# A minibinder for a DUF4440 domain-containing protein from Chlorobiales

The surface that the binder covered on this target, a DUF4440 domain-containing protein from Chlorobiales, included a helix rich in lysine and arginine, neighbouring strands and the loops between them. The binder had 65 residues, arranged as two helices and a C-terminal tail. All structures and effects on binding described here were predicted by computer, and none was measured.

Target sequence: MKVFLFLGLCGVLCADVRAQTDAGEAILAVLEAQVADWNRGDVRAFMRGYKVSDSTTFVSARGVEQGYEKILQRYLRSYPNAAAMGELKFEGLRVWLLSERHAVVNGQFVLTRRVASGNEERLSGYFTLLFEKTHEGWKIIVDHTS

Starting binder sequence: DMIYRILLRILSYLRRAEDRLDRELKKNPGNKVIKALIAIVRAMKYAVEDKMDEIDRANGRPPPP

Predicted starting complex, target first:
């Protein structure tokens, strides 16, 4: 029996699983930080989840927009204050590690806020995020939200 | 519905114009004419977005986070 070969293979497989788990947890931590930042009304902190790059991309029903600064201006204009931002939750998050440096996250957002009439408004939708591991941690490089 | 589709087309054109002007400004960072054109295109883009936001809110479609 080649016990040494079997134990070596088990050790490699266990190390790979732990590295994948750590990456998944780090990505989810970025999203959790974004939710916390949003729920305290801090759009600029929320934007730290995105990579600062001219190539960072936002896709929506209005089309494709590229550039970190353009995405930031989208959020600042659409959400000028805490009342407009409301309360954000993410649900059904699934992380798909494509490589050591790239991952896909699919999920659902739920946004709740009080509108001018005094009624409570609830909005939900789905997103697909492409993450890249940078020297500053995991960052969103493509956001497709519907 | 028809108005919203027209605004989508205008927005697409304004975004492409902005991207082209941004590239031209990188080639000539001090060009005052390019800077003025970018400011005009952005103002038009924001006006279109504001109108689309108004329509979306009236139809129960606020912007997603």
């Amino acid at each position: 029996m080649k016990v040494f070969l079997f134990l070596g293979l088990c050790g490699v497989l266990c190390a790979d699983v732990r590295a994948q788990t750590d990456a998944g947890e780090a990505i989810l931590a970025v999203l959790e930080a974004q939710v916390a930042d949003w729920n305290r009304g801090d759009v600029r902190a929320f934007m730290r989840g995105y990579k600062v790059s001219d190539s960072t991309t936002f896709v929506s029903a209005r089309g494709v927009e590229q550039g970190y600064e353009k995405i930031l201006q989208r959020y600042l204009r659409s959400y000028p204050n805490a009342a407009a931002m409301g309360e954000l939750k993410f649900e059904g998050l699934r992380v798909w590690l494509l490589s050591e440096r790239h991952a896909v996250v699919n999920g659902q957002f739920v946004l709740t806020r009080r509108v001018a009439s005094g009624n409570e408004e609830r909005l939900s939708g789905y997103f697909t995020l492409l993450f890249e591991k940078t020297h500053e941690g995991w960052k969103i490089i493509v956001d497709h939200t519907s | 519905d028809m108005i919203y589709r027209i605004l989508l087309r205008i927005l697409s054109y304004l975004r492409r114009a902005e991207d082209r002007l941004d590239r031209e400004l990188k080639k000539n960072p001090g060009n005052k004419v390019i800077k003025a054109l970018i400011a005009i295109v952005r103002a038009m883009k924001y006006a279109v977005e504001d109108k689309m936001d108004e329509i979306d809110r009236a139809n129960g479609r606020p912007p997603p986070p």

At the start, the binder's first helix lay against the target's Arg62, Glu65 and Lys70, and its second helix also reached the target's Arg77. The proline-rich tail extended to the target's Trp38 and Phe109. Each variant carried one or two substitutions in the binder and was compared with the working design, the best sequence up to that point.

## The second helix and the base of the tail

Changing tyrosine 46 to serine was predicted to weaken binding greatly. The tyrosine had packed against the target's Arg77 and shared a backbone hydrogen bond with it. With serine, the binder had no reliable placement on the target, so the new contacts could not be described. An aromatic ring offers a broad surface to an arginine side chain, which serine cannot supply.

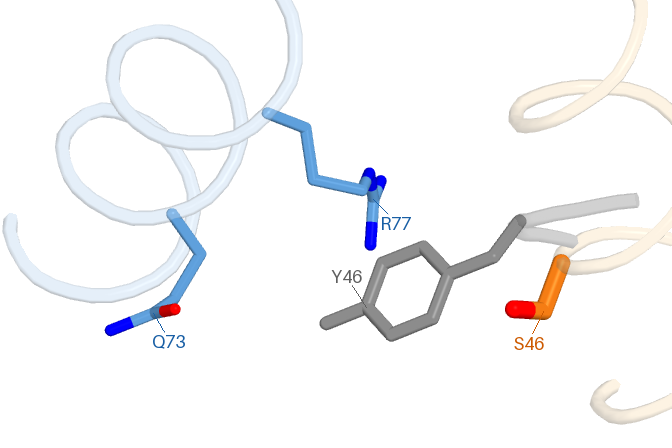
Binder tyrosine 46 to serine near target Gln73 and Arg77, with the old side chain gray, the new one orange and target residues blue. Here and below, any dashes link polar atoms that lie close in one sampled model; the text goes by what most predictions agree on, which may be fewer bonds.

The substitution of arginine 57 to serine left predicted binding about the same. It removed a positive charge from beside the target's Arg113, but the serine found no lasting partner, and binder Pro62 lost its packing on Arg113. Any relief of repulsion was apparently small or offset, and the starting sequence was kept.

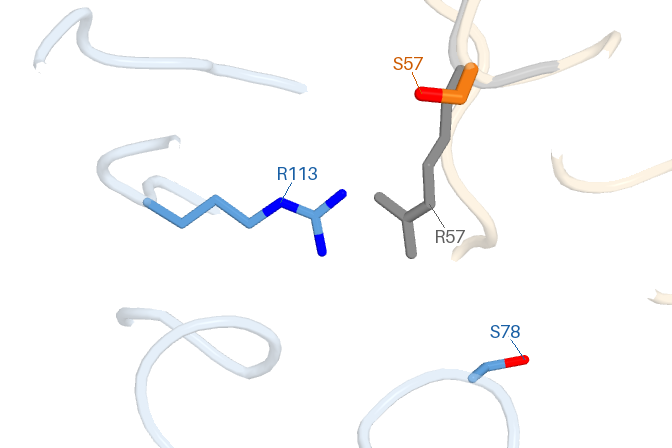
Binder arginine 57 to serine, with target Ser78 and Arg113.

A variant combining leucine 11 to threonine with proline 62 to glutamine came out level in the prediction. Thr11 gave up the leucine's packing on the target's Arg62. In the tail, the proline had rested on the target's Arg113, Glu121 and Leu123, whereas the glutamine hydrogen-bonded to Arg113 and still packed on Leu123. A loss and a gain may have cancelled, or neither mattered much. The pair was not retained.

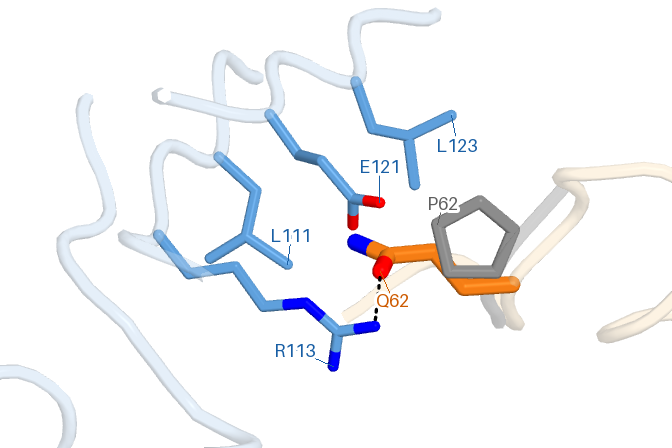
Binder proline 62 to glutamine, with target Leu111, Arg113, Glu121 and Leu123.

## The helical face and the tip of the tail

Together, glutamate 18 to tryptophan and methionine 52 to leucine were predicted to strengthen binding. Glu18, in the first helix, had packed on the target's Lys70 while sitting close to the like charge of the target's Glu65. Tryptophan kept the packing without that charge, and its ring suits the long hydrocarbon stem of a lysine. Leu52 packed on the target's Arg62 as methionine had. The comparison could not divide the credit, and both substitutions entered the working design.

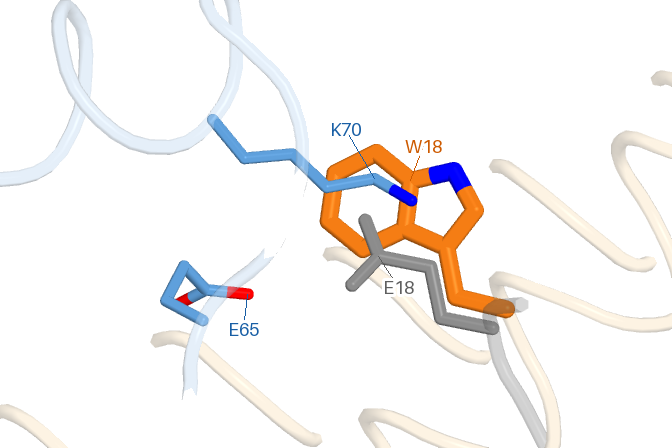
Binder glutamate 18 to tryptophan, with target Glu65 and Lys70.

With proline 65 to phenylalanine, the binder came out ahead in the prediction. The terminal proline had packed on the target's Trp38, Leu88 and Phe109. Phenylalanine settled elsewhere, among the target's Phe58, Ile71, Arg74 and Tyr75, and the backbone hydrogen bond moved from Tyr75 to Arg74. Binder Pro63 left the target's Ser78 and Tyr79, while binder Glu49 and Asp53 gained salt bridges to Arg74. The benefit probably came from both the ring's largely hydrophobic surroundings and this rearrangement. Phe65 was carried forward.

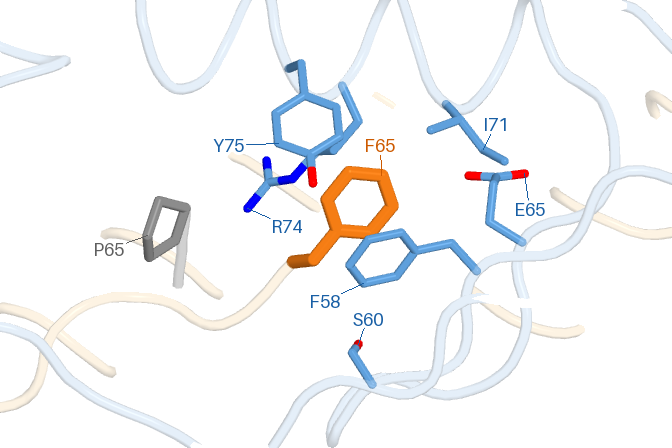
Binder proline 65 to phenylalanine, with the old binder laid onto the new pose, among target Phe58, Ile71, Arg74 and Tyr75.

The pairing of proline 62 to methionine with proline 64 to glycine fell behind in the prediction. Met62 added the target's Tyr79 and Leu111 to the existing contact with Leu123. Gly64, however, only grazed the target, where proline had packed on Ala61 and Arg62 and made a backbone hydrogen bond to Arg74. New hydrogen bonds formed to the target's Ser78 and Tyr79, but binder Glu49 lost its bridge to Arg74. The less constrained tail may have been costlier to order, and the working design stood.

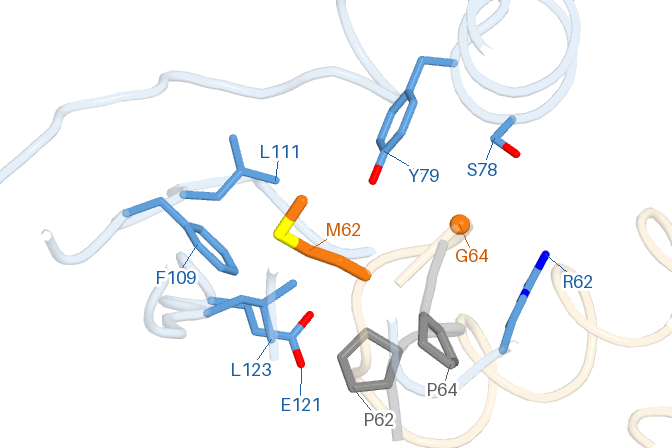
Binder proline 62 to methionine and proline 64 to glycine, with target Arg62, Tyr79, Leu111 and Leu123.

## Around the target's arginines

Made in the current working design, tyrosine 46 to serine was predicted to weaken binding sharply. Serine hardly reached the target's Arg77, on which the ring had packed. Binder Asp53 picked up Arg77 and binder Arg42 bonded to the target's Gln73, but the salt bridges to the target's Arg74 disappeared, as did the packing of binder Leu11. Having failed in both backgrounds, this substitution suggested that the ring helped to seat the whole helix.

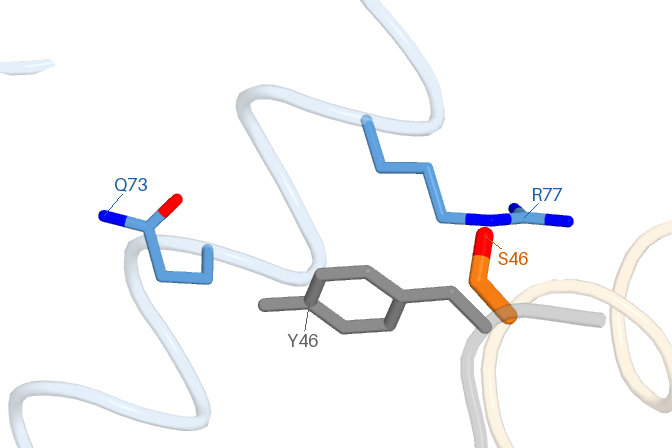
Binder tyrosine 46 to serine in the updated design, with target Gln73 and Arg77.

A variant with aspartate 53 to glutamine and proline 64 to glutamine came out far behind in the prediction. Asp53 had bridged the target's Arg62 and Arg74, whereas neutral Gln53 merely brushed Arg62. Gln64 kept its packing on Arg62 and hydrogen-bonded to the target's Ser60, with its backbone bond switching from Arg74 to Tyr79. Binder Glu49 also lost Arg74. Removing an acid from between arginines was a plausible cause, though the tail substitution may have contributed. Neither was kept.

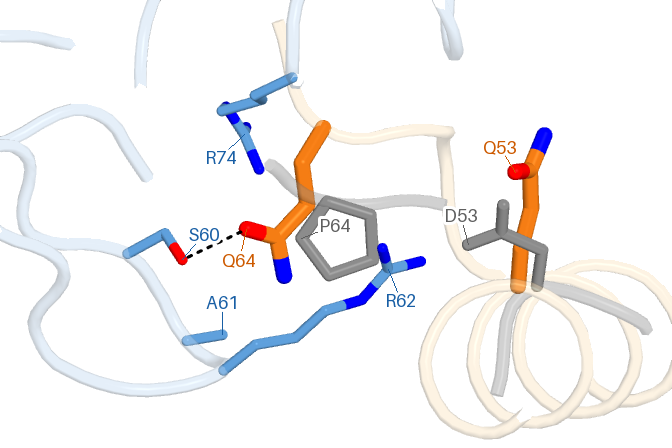
Binder proline 64 to glutamine and aspartate 53 to glutamine, with target Ser60, Ala61, Arg62 and Arg74.

## Beside the target's Glu65 and Lys70

The reversion of tryptophan 18 to glutamate was predicted to weaken binding. Glutamate still packed on the target's Lys70, while the tail exchanged a backbone hydrogen bond to the target's Arg74 for one to Tyr79. Because Leu52 stayed in place, this variant showed that tryptophan contributed in its own right, probably by covering the lysine more broadly. Trp18 remained.

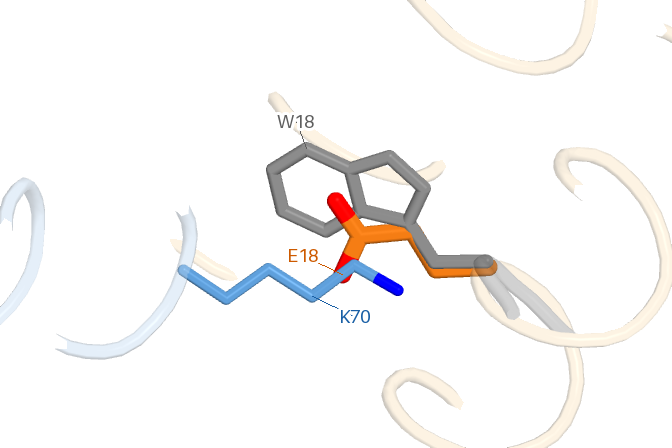
Binder tryptophan 18 to glutamate, with target Lys70.

A large predicted loss of binding followed the change of lysine 45 to tyrosine. The lysine, in the second helix, had formed a salt bridge with the target's Glu65, which the uncharged ring scarcely contacted. The bridges to the target's Arg74 also broke, and binder Phe65 shifted from the target's Phe58 toward its Phe46 and Leu88. The lysine may have helped to hold the wider pose, and it stayed.

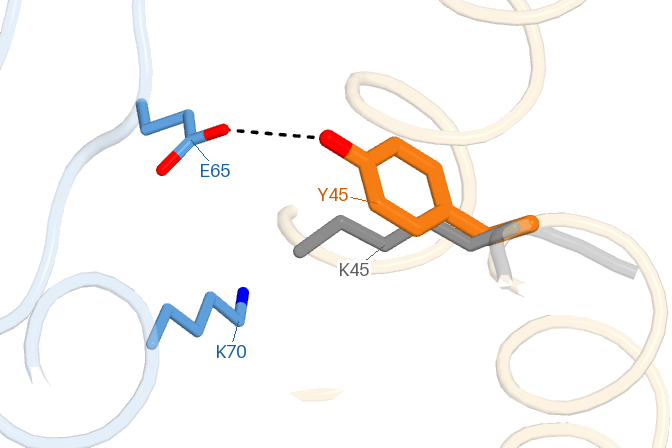
Binder lysine 45 to tyrosine, with target Glu65 and Lys70.

Two charge-preserving substitutions, aspartate 22 to glutamate and lysine 45 to arginine, put the binder far behind in the prediction. Arg45 maintained the salt bridge to the target's Glu65, but Glu22 lost the aspartate's bridge to the target's Lys70. The longer acid may have been poorly placed, or the bulkier arginine poorly accommodated. The contacts did not fully explain so large a drop, and the pair was discarded.

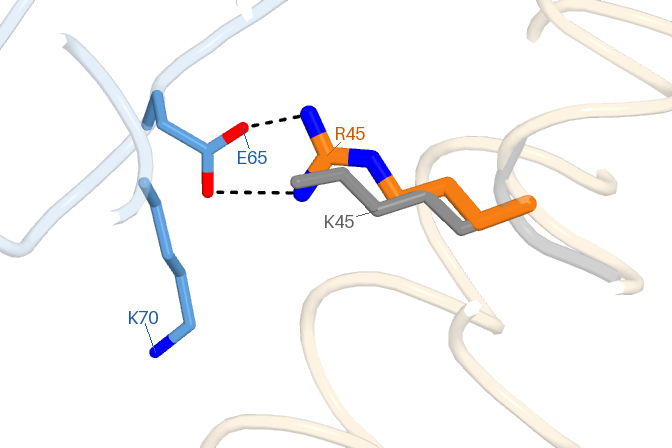
Binder lysine 45 to arginine, with target Glu65 and Lys70.

## The tail and the first helix

Changing phenylalanine 65 to leucine was predicted to weaken binding. Leucine left the site formed by the target's Phe58, Ile71, Arg74 and Tyr75. It packed instead on the target's Trp38 and Phe109 and made a backbone hydrogen bond to Tyr75, much as the original proline had. Hydrophobicity alone thus seemed insufficient, and the size or flatness of the ring probably mattered. Phe65 was retained.

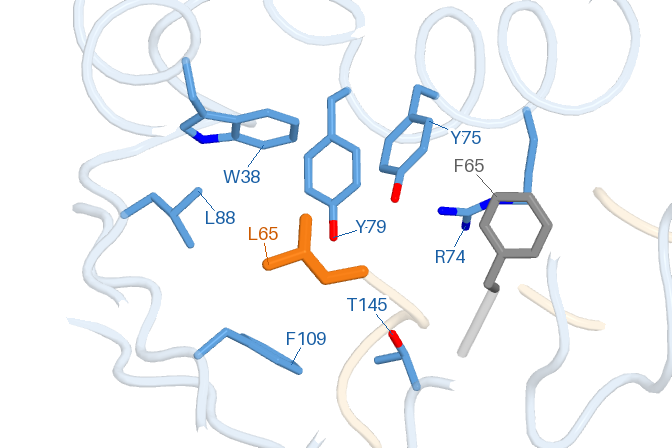
Binder phenylalanine 65 to leucine, with the old binder laid onto the new pose, near target Trp38, Arg74, Tyr75 and Phe109.

The combination of aspartate 19 to asparagine and proline 64 to glutamate came out ahead in the prediction. Asn19 replaced a salt bridge to the target's Lys70 with a hydrogen bond and also bonded to the backbone of the target's Gln66, consistent with an amide's ability to both accept and donate. Glu64 lost the proline's packing on the target's Ala61 but kept the contacts with Arg62 and Arg74, adding a backbone hydrogen bond to Arg62. Its charge may have suited these basic surroundings, although it formed no salt bridge. Both were carried forward, with their separate effects unknown.

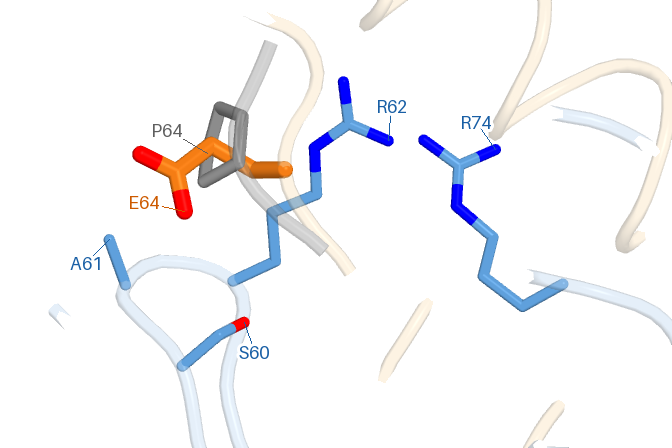
Binder proline 64 to glutamate, with target Ser60, Ala61, Arg62 and Arg74.

Predicted binding weakened with leucine 8 to serine and leucine 11 to tyrosine. Both leucines had packed on the target's Arg62. Tyr11 continued to do so, but Ser8 had no stable contact. Further along the helix, binder Arg15 lost its salt bridge to the target's Glu65, and binder Asn19 lost its bond to the target's Gln66. The altered side-chain sizes may have shifted the helix, and the leucines were kept.

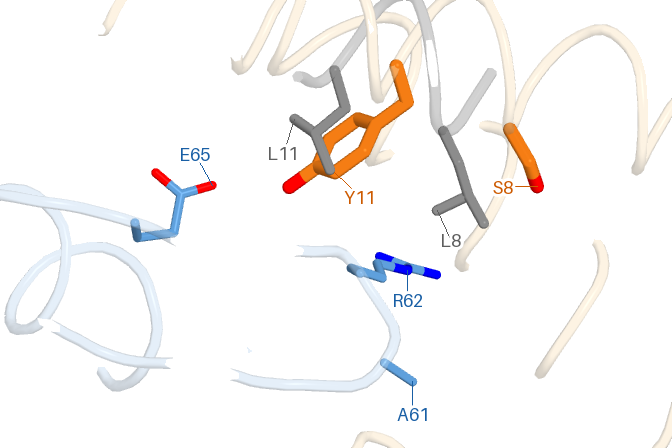
Binder leucine 11 to tyrosine and leucine 8 to serine, with target Ala61, Arg62 and Glu65.

## Along both helices

Leucine 37 to glutamine, together with arginine 42 to lysine, made no appreciable difference to predicted binding. Neither of these second-helix positions held a persistent contact with the target before or after, which probably explained the tolerance. The working design was unchanged.

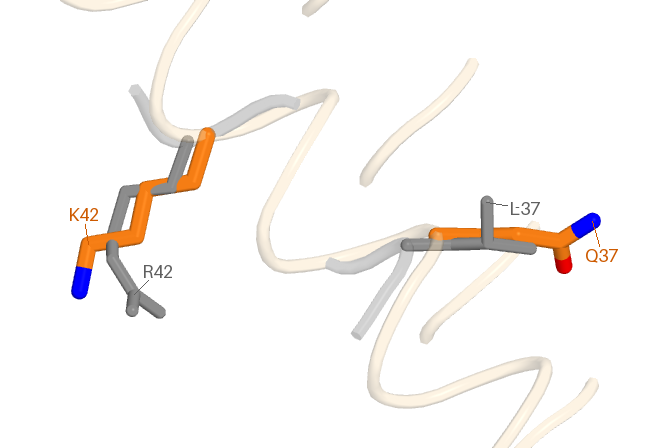
Binder leucine 37 to glutamine and arginine 42 to lysine, with no target residue near enough to be drawn.

The variant carrying tryptophan 18 to threonine and glutamate 49 to aspartate was predicted to bind much more weakly. Threonine retained little of the ring's contact with the target's Lys70. Glu49 had bridged the target's Arg74 and Arg77, despite lying near the target's Glu65, whereas the shorter aspartate paired with the target's Arg62. Binder Tyr46 also lost its backbone hydrogen bond to Arg77. Lost packing and a redirected charge could each have been costly, and neither substitution was kept.

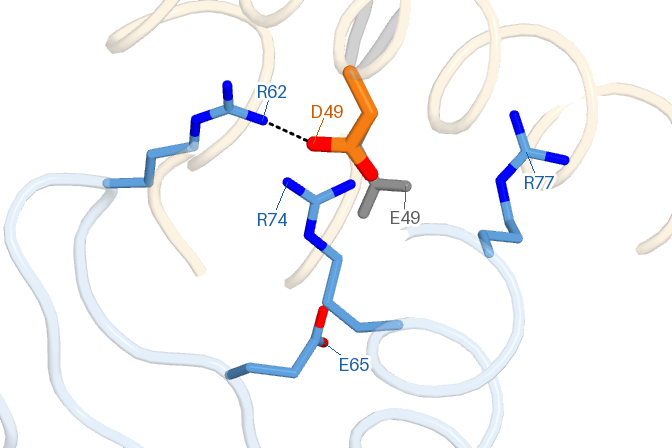
Binder glutamate 49 to aspartate, with target Arg62, Glu65, Arg74 and Arg77.

Arginine 15 to methionine, combined with glutamate 64 to methionine, came out behind in the prediction. Met15 still packed on the target's Val64 and Glu65, but lacked the arginine's salt bridge to Glu65 and hydrogen bond to the Arg62 backbone. Met64 traded backbone bonds to the target's Arg62 and Arg74 for packing on its Phe58, Arg74 and Tyr75. Binder Asn19 also lost the target's Gln66. The added packing apparently did not repay the polar losses, and the pair was dropped.

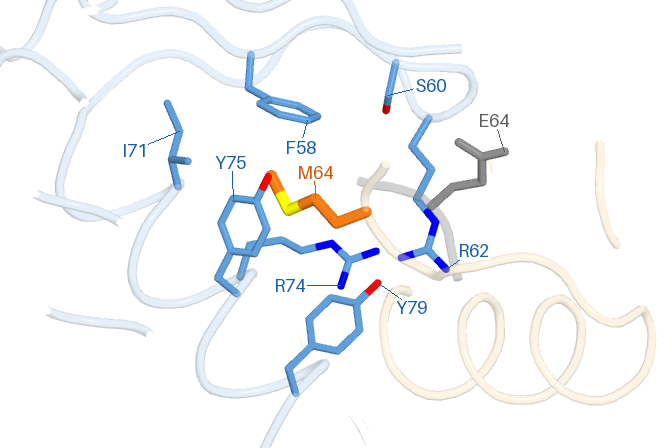
Binder glutamate 64 to methionine, with target Phe58, Arg62, Arg74 and Tyr75.

Lysine 26 to asparagine and aspartate 53 to tryptophan were jointly predicted to weaken binding. Asn26 made only slight contact with the target's Asp54, the lysine's salt-bridge partner. Trp53 packed on the target's Arg77 and Ser78 in place of the aspartate's bridges to Arg62 and Arg74. Either loss of charge pairing could have been responsible, and the working design stood.

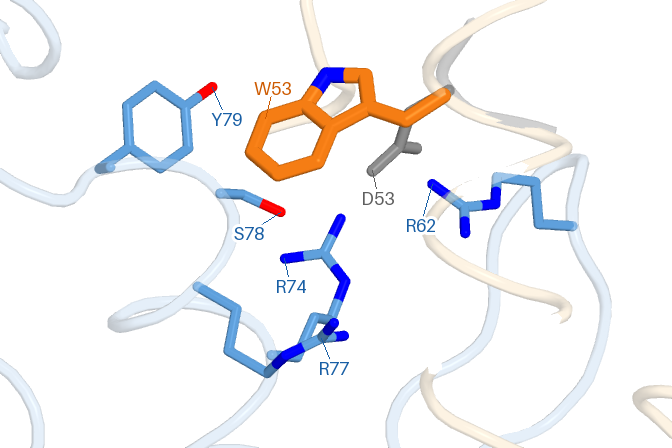
Binder aspartate 53 to tryptophan, with target Arg62, Arg74, Arg77 and Ser78.

## The resulting interface

The best design carried glutamate 18 to tryptophan, aspartate 19 to asparagine, methionine 52 to leucine, proline 64 to glutamate and proline 65 to phenylalanine. It came out far ahead of the starting binder in the prediction, and its interface was modelled with confidence.

Final binder sequence: DMIYRILLRILSYLRRAWNRLDRELKKNPGNKVIKALIAIVRAMKYAVEDKLDEIDRANGRPPEF

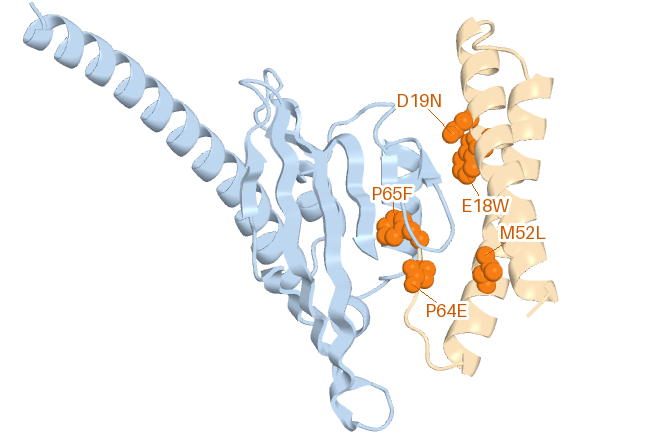
The whole final complex, with the target pale blue, the binder pale orange and the side chains that differ from the start as orange spheres.

The predictions favored aromatic side chains at three binder positions, each supported by single substitutions: Trp18 on the target's Lys70, Tyr46 on its Arg77, and Phe65 among its Phe58, Ile71, Arg74 and Tyr75. They also favored Lys45 opposite the target's Glu65, where a ring was strongly disfavored.

Paired substitutions gave less direct support for the rest. The favored design set the acids Glu49 and Asp53 against the target's arginines, Asp22 against its Lys70, Arg15 against its Glu65 and Lys26 against its Asp54. Binder leucines 8, 11 and 52 packed on the target's Arg62, while Asn19 and the backbone at position 64 supplied hydrogen bonds. Binder positions 37, 42 and 57 appeared tolerant.

On these predictions, a design for this surface should avoid shrinking the aromatic side chains, trading the charges of positions 15, 45 or 53 for bulk, or assuming that a side chain of the same charge but different length will serve equally well.